The target is a sigma-54 modulation protein-like ribosome-associated protein from Flavobacteriaceae.

Target sequence: METIFEFVNIDKSENLEAFTQKKLNKLETKYDWIVRANIFFKRDENKKPNGYITEVRLSAPGPEIFAQSDENSFEASIAETTRDLDRQCEKRKAKMSTH

Starting antibody Fv, with heavy chain (HC) and light chain (LC) each numbered sequentially: VH: EVQLVESGGGLVQPGGSLRLSCAASGFTLSDYFMNWVRQAPGKGLEWVSYITLKGSEKYYADSVKGRFTISRDNAKNSLYLQMNSLRAEDTAVYYCARDYLTYRSIQGFDHWGQGTLVTVSS VL: DIQLTQSPSSLSASVGDRVTITCQASQDIDDDLNWYQQKPGKAPKLLIYDASNLYTGVPSRFSGSGSGTDFTFTISSLQPEDIATYYCQQLESFSSHTFGGGTKVEIK

Modelled complex:
């Protein structure tokens, strides 16, 4: 899976990339049909104590799979977004296995 | 062959300073997050600090914040720990360890140095 | 910080026994838990990563399971060379990579 990170009006972070990459590697192990992930990290100061936004778009057979979470830390929003992606990928996989 | 060799340990008085070094060979240090872990005599492992690939982010255990500084020189394939305001409870063997957090499927401290002893005593 | 509570702190068992060690996290850490073996005078060795994955070259008698807050490490048939202290470690937190208190394993 190819991964592309964007930091939207926030400083680049090696730690955010590394933790997100780890979560996405686990998804790829379960769903080897994912081609690319586009990851966006955003900070919305108007939503304190929340506003730590992680958005991921997966390129795969069929429609794009999209998830986004707004939490009180990037650690939390990465975790929630990747859990949402896992749920959506499982549904897609079930549809692919119909003969 | 992957090797990590710590140095710079020794005897120091409370309030003193020491600088530990970790020399890496057999791999490119800049590809890995690096950690310091310590172990007091007869006690368990205590994580001390880690540093990201380029050193842009550094994290510390609460017990050492404000006193210890982790750094790396990727050109010299070396990791460092500057220890200031040392206390008796800092007495331990100090290990450096390689963390494989980047895009690989393995995550953990897969290679450790042999350790260097720091003794803080009057 | 995430606390890890290992149980028991020590145990004795016979060669061939099944040994079970537990690690409990103070909050949900998904499967981001590792297990290490440390023999006296030596650096720790990675055995299990991400709760259940066997690190390369590690004997198959070692295994791990769990997710969330409750994790188990098992030696299916204890061998003499397995005398060591075993540690769990969490890597979920951005700000710390804490270890459990350790479990010393001895042979009767």
């Amino acid at each position: 899976m190819e991964t592309i990170f964007e930091f939207v009006n926030i400083d680049k972070s090696e730690n955010l990339e590394a933790f997100t990459q780890k979560k996405l590697n686990k998804l790829e192990t379960k769903y080897d049909w994912i081609v690319r992930a586009n990851i966006f990290f955003k900070r919305d100061e108007n939503k304190k104590p929340n506003g730590y936004i992680t958005e991921v778009r997966l390129s795969a057979p069929g429609p794009e799979i999209f998830a986004q979470s707004d939490e009180n830390s990037f650690e939390a929003s990465i975790a929630e977004t990747t859990r949402d992606l896992d749920r959506q990928c499982e549904k897609r996989k079930a549809k692919m296995s119909t003969h | 062959e992957v090797q990590l060799v710590e140095s710079g340990g020794g005897l120091v008085q409370p309030g003193g300073s020491l600088r530990l070094s970790c020399a890496a060979s057999g791999f490119t240090l800049s590809d890995y997050f690096m950690n310091w872990v310590r172990q007091a005599p007869g006690k368990g492992l205590e994580w001390v600090s880690y540093i990201t690939l380029k050193g842009s982010e550094k994290y510390y255990a609460d017990s050492v914040k404000g006193r210890f500084t982790i750094s790396r020189d990727n050109a010299k394939n070396s990791l460092y720990l500057q220890m200031n305001s040392l206390r008796a409870e800092d007495t331990a063997v100090y290990y450096c360890a390689r963390d494989y957090l980047t895009y690989r499927s393995i995550q953990g401290f897969d290679h450790w140095g042999q350790g260097t002893l720091v003794t803080v005593s009057s | 910080d995430i606390q890890l509570t290992q149980s028991p702190s020590s145990l004795s068992a016979s060669v061939g026994d099944r040994v079970t060690i537990t690690c409990q996290a103070s909050q949900d850490i998904d499967d981001d838990l590792n297990w290490y073996q440390q023999k006296p005078g030596k650096a720790p060795k990675l055995l299990i990563y991400d709760a259940s994955n066997l690190y390369t070259g590690v004997p198959s008698r070692f295994s791990g399971s769990g997710s969330g807050t409750d994790f188990t490490f098992t030696i299916s048939s204890l061998q003499p060379e397995d005398i060591a202290t075993y540690y769990c470690q969490q890597l979920e937190s951005f700000s710390s990579h804490t270890f459990g208190g350790g479990t010393k394993v001895e042979i009767k």

All structures and outcomes here come from a prediction model, and real binding may differ.

The first variant combines HC p.Phe33Leu + LC p.Ser93Asp. HC Phe33 rests against target Glu14 and Ala18, while LC Ser93 grazes target Phe19 and Glu75. Predicted binding is much weaker than for the starting design, which remains the template. The model cannot place the antibody reliably. A lost aromatic surface or a new acid near Glu75 could each be responsible.

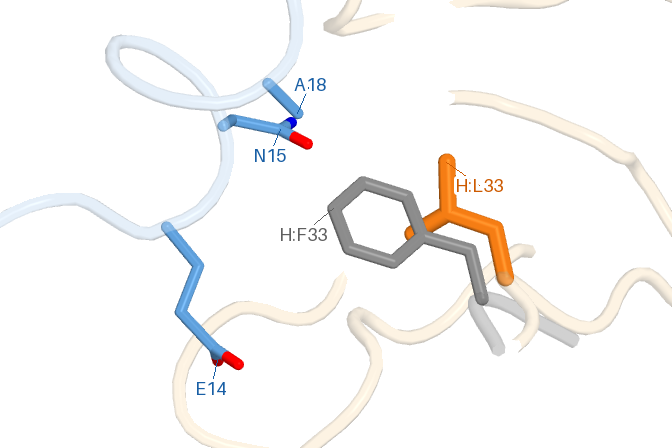
HC p.Phe33Leu beside target Glu14, Asn15 and Ala18, with the old side chain gray, the new one orange and target residues blue. Throughout, dashed lines are the polar contacts of just the one model drawn; the discussion ignores those that don't recur across predictions.

LC p.Asp32Ser + p.Glu92Lys replaces two acids. LC Asp32 forms salt bridges with target Lys22, Lys23 and Lys26; LC Glu92 pairs with Lys23 but lies close to the like-charged Glu75. This variant underperforms in silico. Ser32 only brushes Lys22, and Lys92 makes glancing contact with Phe19, Glu75 and Ala79. Stripping negative charge from around the target's lysines is the likely cost, though the swaps are not separated.

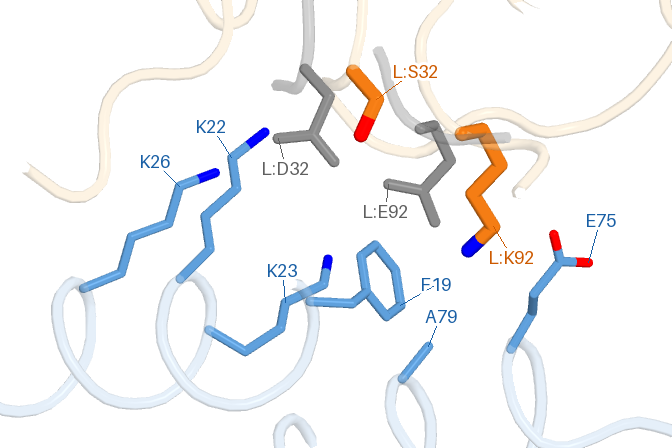
LC p.Asp32Ser + p.Glu92Lys with target Phe19, Lys22, Lys23, Lys26, Glu75 and Ala79.

Next comes HC p.Tyr103Arg + LC p.Asp30Glu + p.Phe94Leu. HC Tyr103 makes a backbone hydrogen bond to target Asn25, and LC Asp30 pairs with Lys23. LC Phe94 lies against Leu16, Phe19 and Glu75, with a backbone hydrogen bond to Glu75. Computed binding is essentially unchanged, so the template stays. Arg103 loses the Asn25 bond, Glu30 reaches Arg83 as well as Lys23, and Leu94 trades Leu16 for Asn15. Gains and losses may cancel.

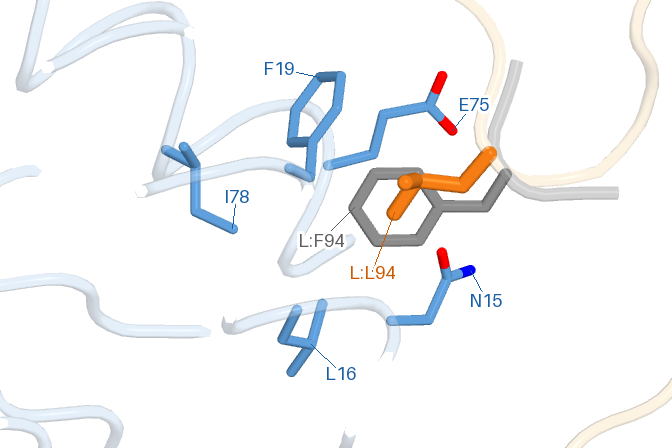
LC p.Phe94Leu among target Asn15, Leu16, Phe19, Glu75 and Ile78.

In HC p.Glu57Thr + LC p.Leu91Val, both side chains get shorter. HC Glu57 hydrogen-bonds to target Ser13 and the backbone of Glu14 and Asn15; LC Leu91 skims Phe19. Predicted affinity falls sharply, and no dependable pose emerges. Glu57 appears to cap the start of a target helix, where exposed backbone NH groups welcome a carboxylate. Threonine probably cannot do that job, although Val91 may share the blame.

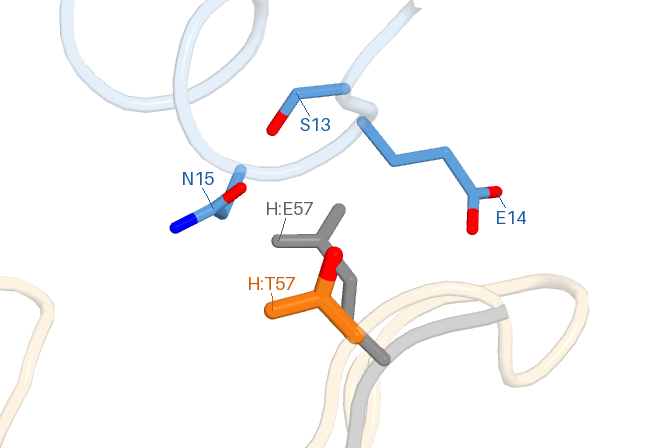
HC p.Glu57Thr next to target Ser13, Glu14 and Asn15.

LC p.Phe94Leu is then tried alone, removing the ring that meets target Leu16, Phe19 and Glu75. The variant performs about as well as the template in silico and is not kept. Leu94 still contacts Phe19 and Glu75, keeps the backbone bond to Glu75, and adds packing and a backbone bond with Asn15. This site seems to accept an aliphatic side chain as readily as an aromatic one.

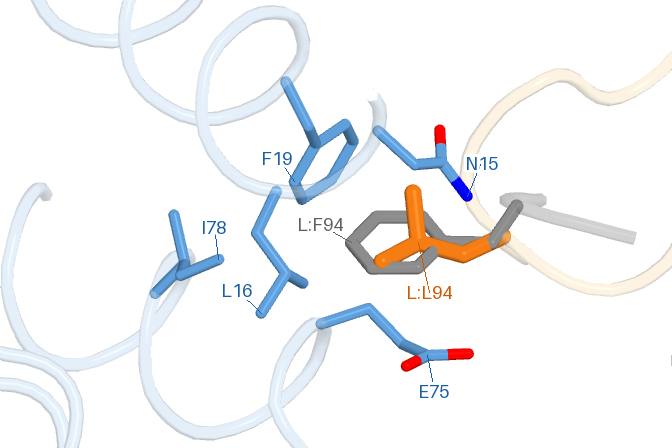
LC p.Phe94Leu with target Asn15, Leu16, Phe19, Glu75 and Ile78.

HC p.Leu53Lys + p.Lys54Ser + p.Tyr103Lys alters CDR-H2 and CDR-H3. HC Leu53 and Lys54 both make backbone hydrogen bonds to target Glu14, with Lys54 also packing against it, and HC Tyr103 bonds through its backbone to Asn25. Predicted binding is stronger, and this becomes the template. Ser54 keeps the backbone bond and adds a side-chain bond to Glu14. Lys53 merely grazes Glu14, and Lys103 lightly touches Gln21, Asn25 and Glu28. A small hydroxyl plausibly suits the Glu14 carboxylate, but no single swap can be credited.

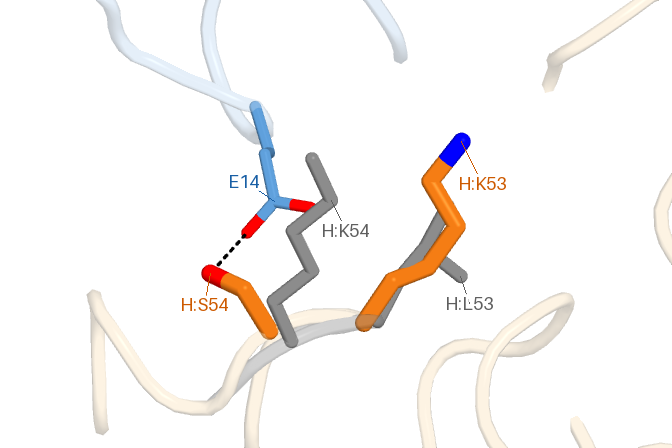
HC p.Leu53Lys + p.Lys54Ser around target Glu14.

HC p.Lys53Arg changes the lysine that now sits at the edge of target Glu14. Predicted affinity holds steady, and Lys53 is retained. Arg53 does form a salt bridge with Glu14, but this may add little to a carboxylate already well supplied with hydrogen bonds.

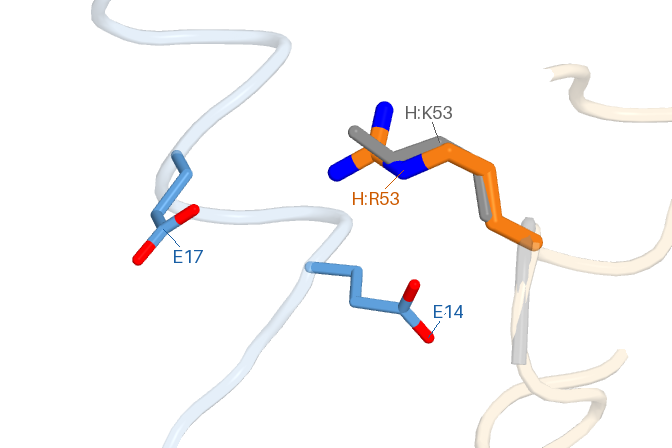
HC p.Lys53Arg near target Glu14 and Glu17.

HC p.Thr52Ile + p.Ser54Asn + p.Tyr59Thr acts on the same loop. HC Thr52 and Ser54 hydrogen-bond to target Glu14, while HC Tyr59 bonds to and packs against Asn15. The result is a poorer predicted binder. All the new residues make only slight contact, and HC Ser56 also loses its bond to Glu14. A new salt bridge from HC Lys53 to Glu14 does not make up the difference, suggesting that well-placed hydroxyls matter more here than charge.

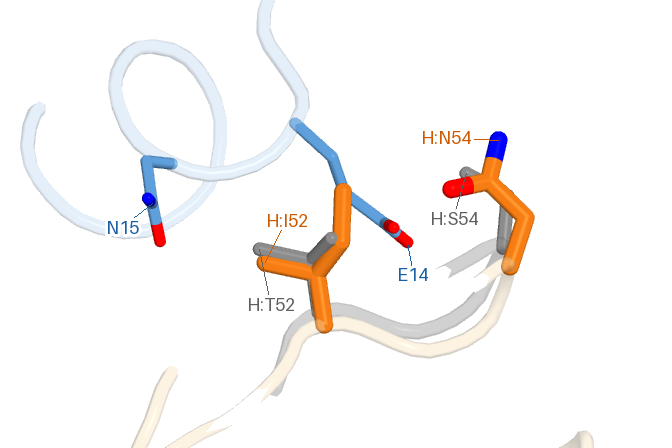
HC p.Thr52Ile + p.Ser54Asn beside target Glu14 and Asn15.

LC p.Asp31Glu lengthens an acid that packs against target Lys26 and forms a salt bridge with it. Computed binding barely moves, and the template is unchanged. Glu31 keeps the bridge, while LC Asp30 gains one to Lys26 and LC Asp32 loses its bridge to Lys23. The flexible lysines apparently just redistribute among the acids.

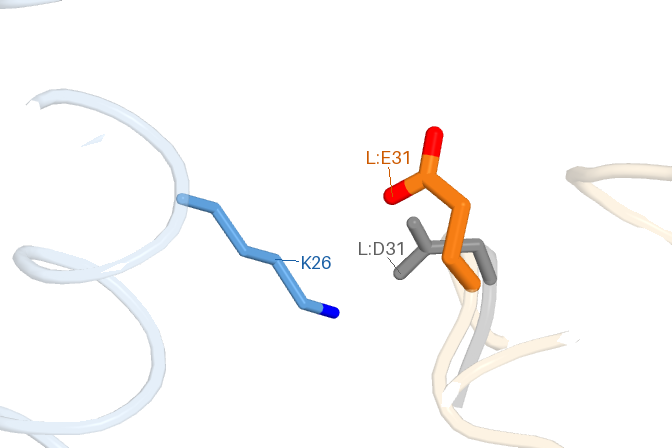
LC p.Asp31Glu facing target Lys26.

HC p.Tyr100Leu replaces a CDR-H3 residue with no consistent target contact. The variant outperforms the template in silico and takes its place. Leu100 makes no stable contact either, but HC Leu101 now packs against target Lys22 and HC Ser105 against Asn25. LC Leu91 gains a backbone bond to Lys22, while LC Asp50 loses its salt bridge there. The benefit is probably indirect, through how the loop settles onto the helix.

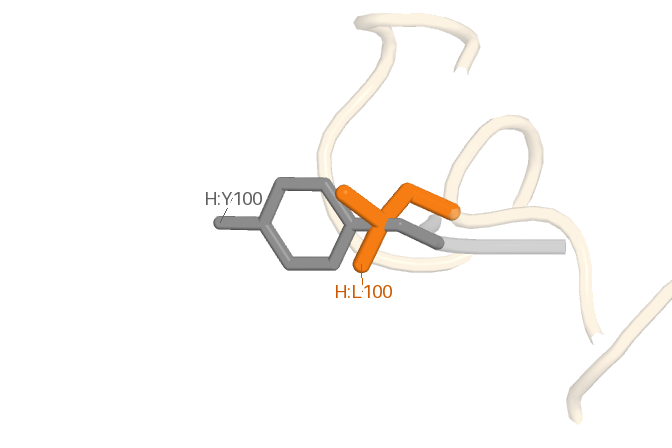
HC p.Tyr100Leu, with no target residue close enough to draw.

The next variant is HC p.Phe33Leu + p.Tyr59Phe + p.Thr102Val. In the template, HC Phe33 covers target Glu14, Asn15 and Ala18, HC Tyr59 hydrogen-bonds to Asn15, and HC Thr102 brushes Ala18. Computed binding goes down. Leu33 has no lasting target contact, Phe59 packs against Asn15 without the hydrogen bond, and Val102 still only brushes Ala18. Both variants carrying Leu33 fare poorly, which hints that the ring is needed, though neither isolates it.

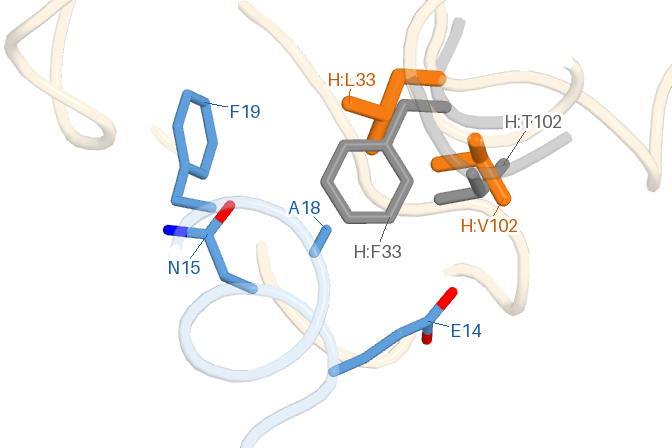
HC p.Phe33Leu + p.Thr102Val with target Glu14, Asn15, Ala18 and Phe19.

LC p.Glu92His + p.Phe94Leu changes CDR-L3. LC Glu92 pairs with target Lys23, and LC Phe94 contacts Leu16, Phe19, Glu75 and Ile78. Predicted affinity rises, and both swaps join the template. His92 packs against Glu75, while Leu94 meets Asn15, Leu16, Phe19 and Glu75, with backbone bonds to Asn15 and Glu75. LC Asp31 picks up Lys23 and LC Asp30 settles against Ala79, although LC Asp32 loses Lys26. Since Leu94 alone made little difference earlier, His92 or the combination probably helps. A largely neutral ring may suit a spot between Lys23 and Glu75.

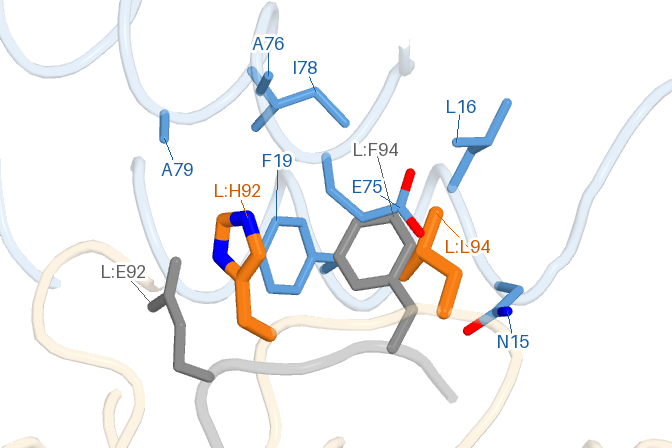
LC p.Glu92His + p.Phe94Leu among target Asn15, Leu16, Phe19, Glu75, Ala76, Ile78 and Ala79.

LC p.Asp30Glu is now tested alone. LC Asp30 bridges target Lys23 and Arg83 and rests against Ala79. Predicted binding is weaker. Glu30 keeps its salt bridges but leaves Ala79, and neighboring contacts go too: LC Asp31 with Lys23, LC Asp32 with Phe19, and LC His92 with Glu75. The longer acid seems to disturb a close fit that had not yet formed when this swap was tolerated in combination earlier.

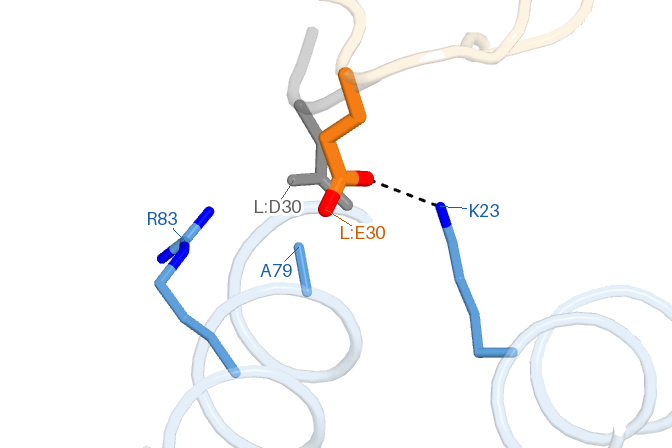
LC p.Asp30Glu with target Lys23, Ala79 and Arg83.

HC p.Arg104Lys + LC p.Asp30Glu pairs that swap, again at the acid contacting target Lys23, Ala79 and Arg83, with one at an arginine that skims Asn25. This variant underperforms the template in silico. Lys104 has no regular target contact, Glu30 bridges only Lys23, and the same neighboring contacts disappear. Glu30 could account for the decline, leaving the effect of Lys104 unclear.

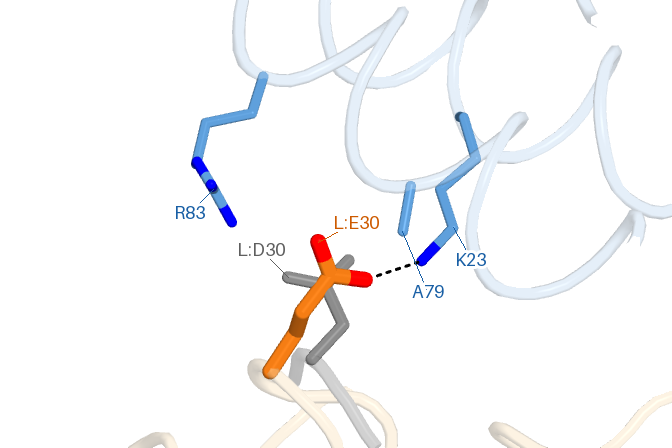
LC p.Asp30Glu beside target Lys23, Ala79 and Arg83.

In HC p.Tyr59His + LC p.Leu91Ile + p.Leu94Pro, HC Tyr59 and LC Leu91 start out lightly touching target Asn15 and Phe19, respectively. LC Leu94 packs against Asn15, Leu16, Phe19 and Glu75 and makes backbone bonds to Asn15 and Glu75. Computed binding goes down steeply. His59 and Ile91 remain peripheral, while Pro94 loses the bond to Glu75 and the packing against Asn15, Leu16 and Phe19. Proline lacks a backbone NH and constrains the loop, making it the likeliest cause, though it is not tested alone.

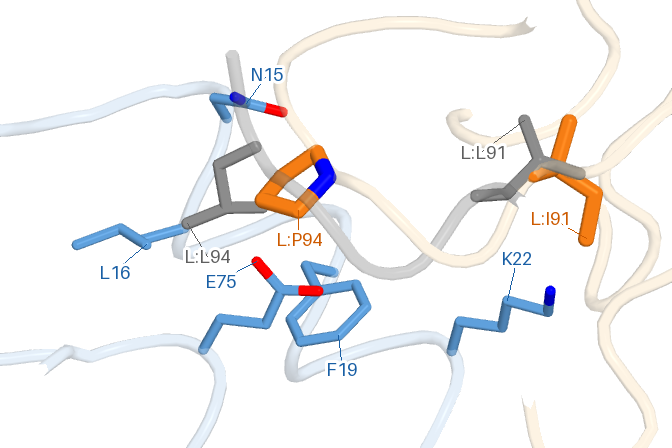
LC p.Leu91Ile + p.Leu94Pro with target Asn15, Leu16, Phe19, Lys22 and Glu75.

The best design overall carries HC p.Leu53Lys + p.Lys54Ser + p.Tyr100Leu + p.Tyr103Lys and LC p.Glu92His + p.Phe94Leu. It is a far better predicted binder than the start, with a confidently modelled interface.

Its sequence: VH: EVQLVESGGGLVQPGGSLRLSCAASGFTLSDYFMNWVRQAPGKGLEWVSYITKSGSEKYYADSVKGRFTISRDNAKNSLYLQMNSLRAEDTAVYYCARDLLTKRSIQGFDHWGQGTLVTVSS VL: DIQLTQSPSSLSASVGDRVTITCQASQDIDDDLNWYQQKPGKAPKLLIYDASNLYTGVPSRFSGSGSGTDFTFTISSLQPEDIATYYCQQLHSLSSHTFGGGTKVEIK

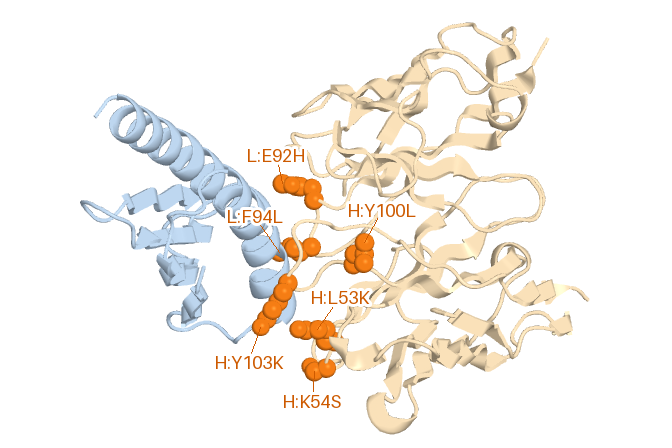
The final complex, with the target pale blue, the binder pale orange and side chains that differ from the start as orange spheres.

Around target Ser13, Glu14 and Asn15, the predictions favor precise hydrogen bonding: hydroxyls at HC Thr52, Ser54 and Ser56, Tyr50 on Asn15, and the Glu57 carboxylate at the helix start. They also favor the ring of HC Phe33 over Glu14, Asn15 and Ala18. Leucine at HC 100 is preferred to tyrosine, with HC Leu101, Ser105 and Gln107 lining the helix from Ala18 to Asn25.

Target Lys22, Lys23, Lys26 and Arg83 call for acids, supplied by LC Asp30, Asp31, Asp32 and Asp50, with the shorter aspartate preferred at LC 30. The patch around target Leu16, Phe19 and Glu75 suits leucine or phenylalanine at LC 94, with a free backbone NH and histidine nearby at LC 92.

Although the evidence comes mostly from combined swaps, the predictions argue against shrinking HC Phe33 or Glu57, replacing the CDR-H2 hydroxyls, removing the charge of LC Asp32, or placing proline at LC 94. An extra salt bridge does not by itself ensure stronger predicted binding.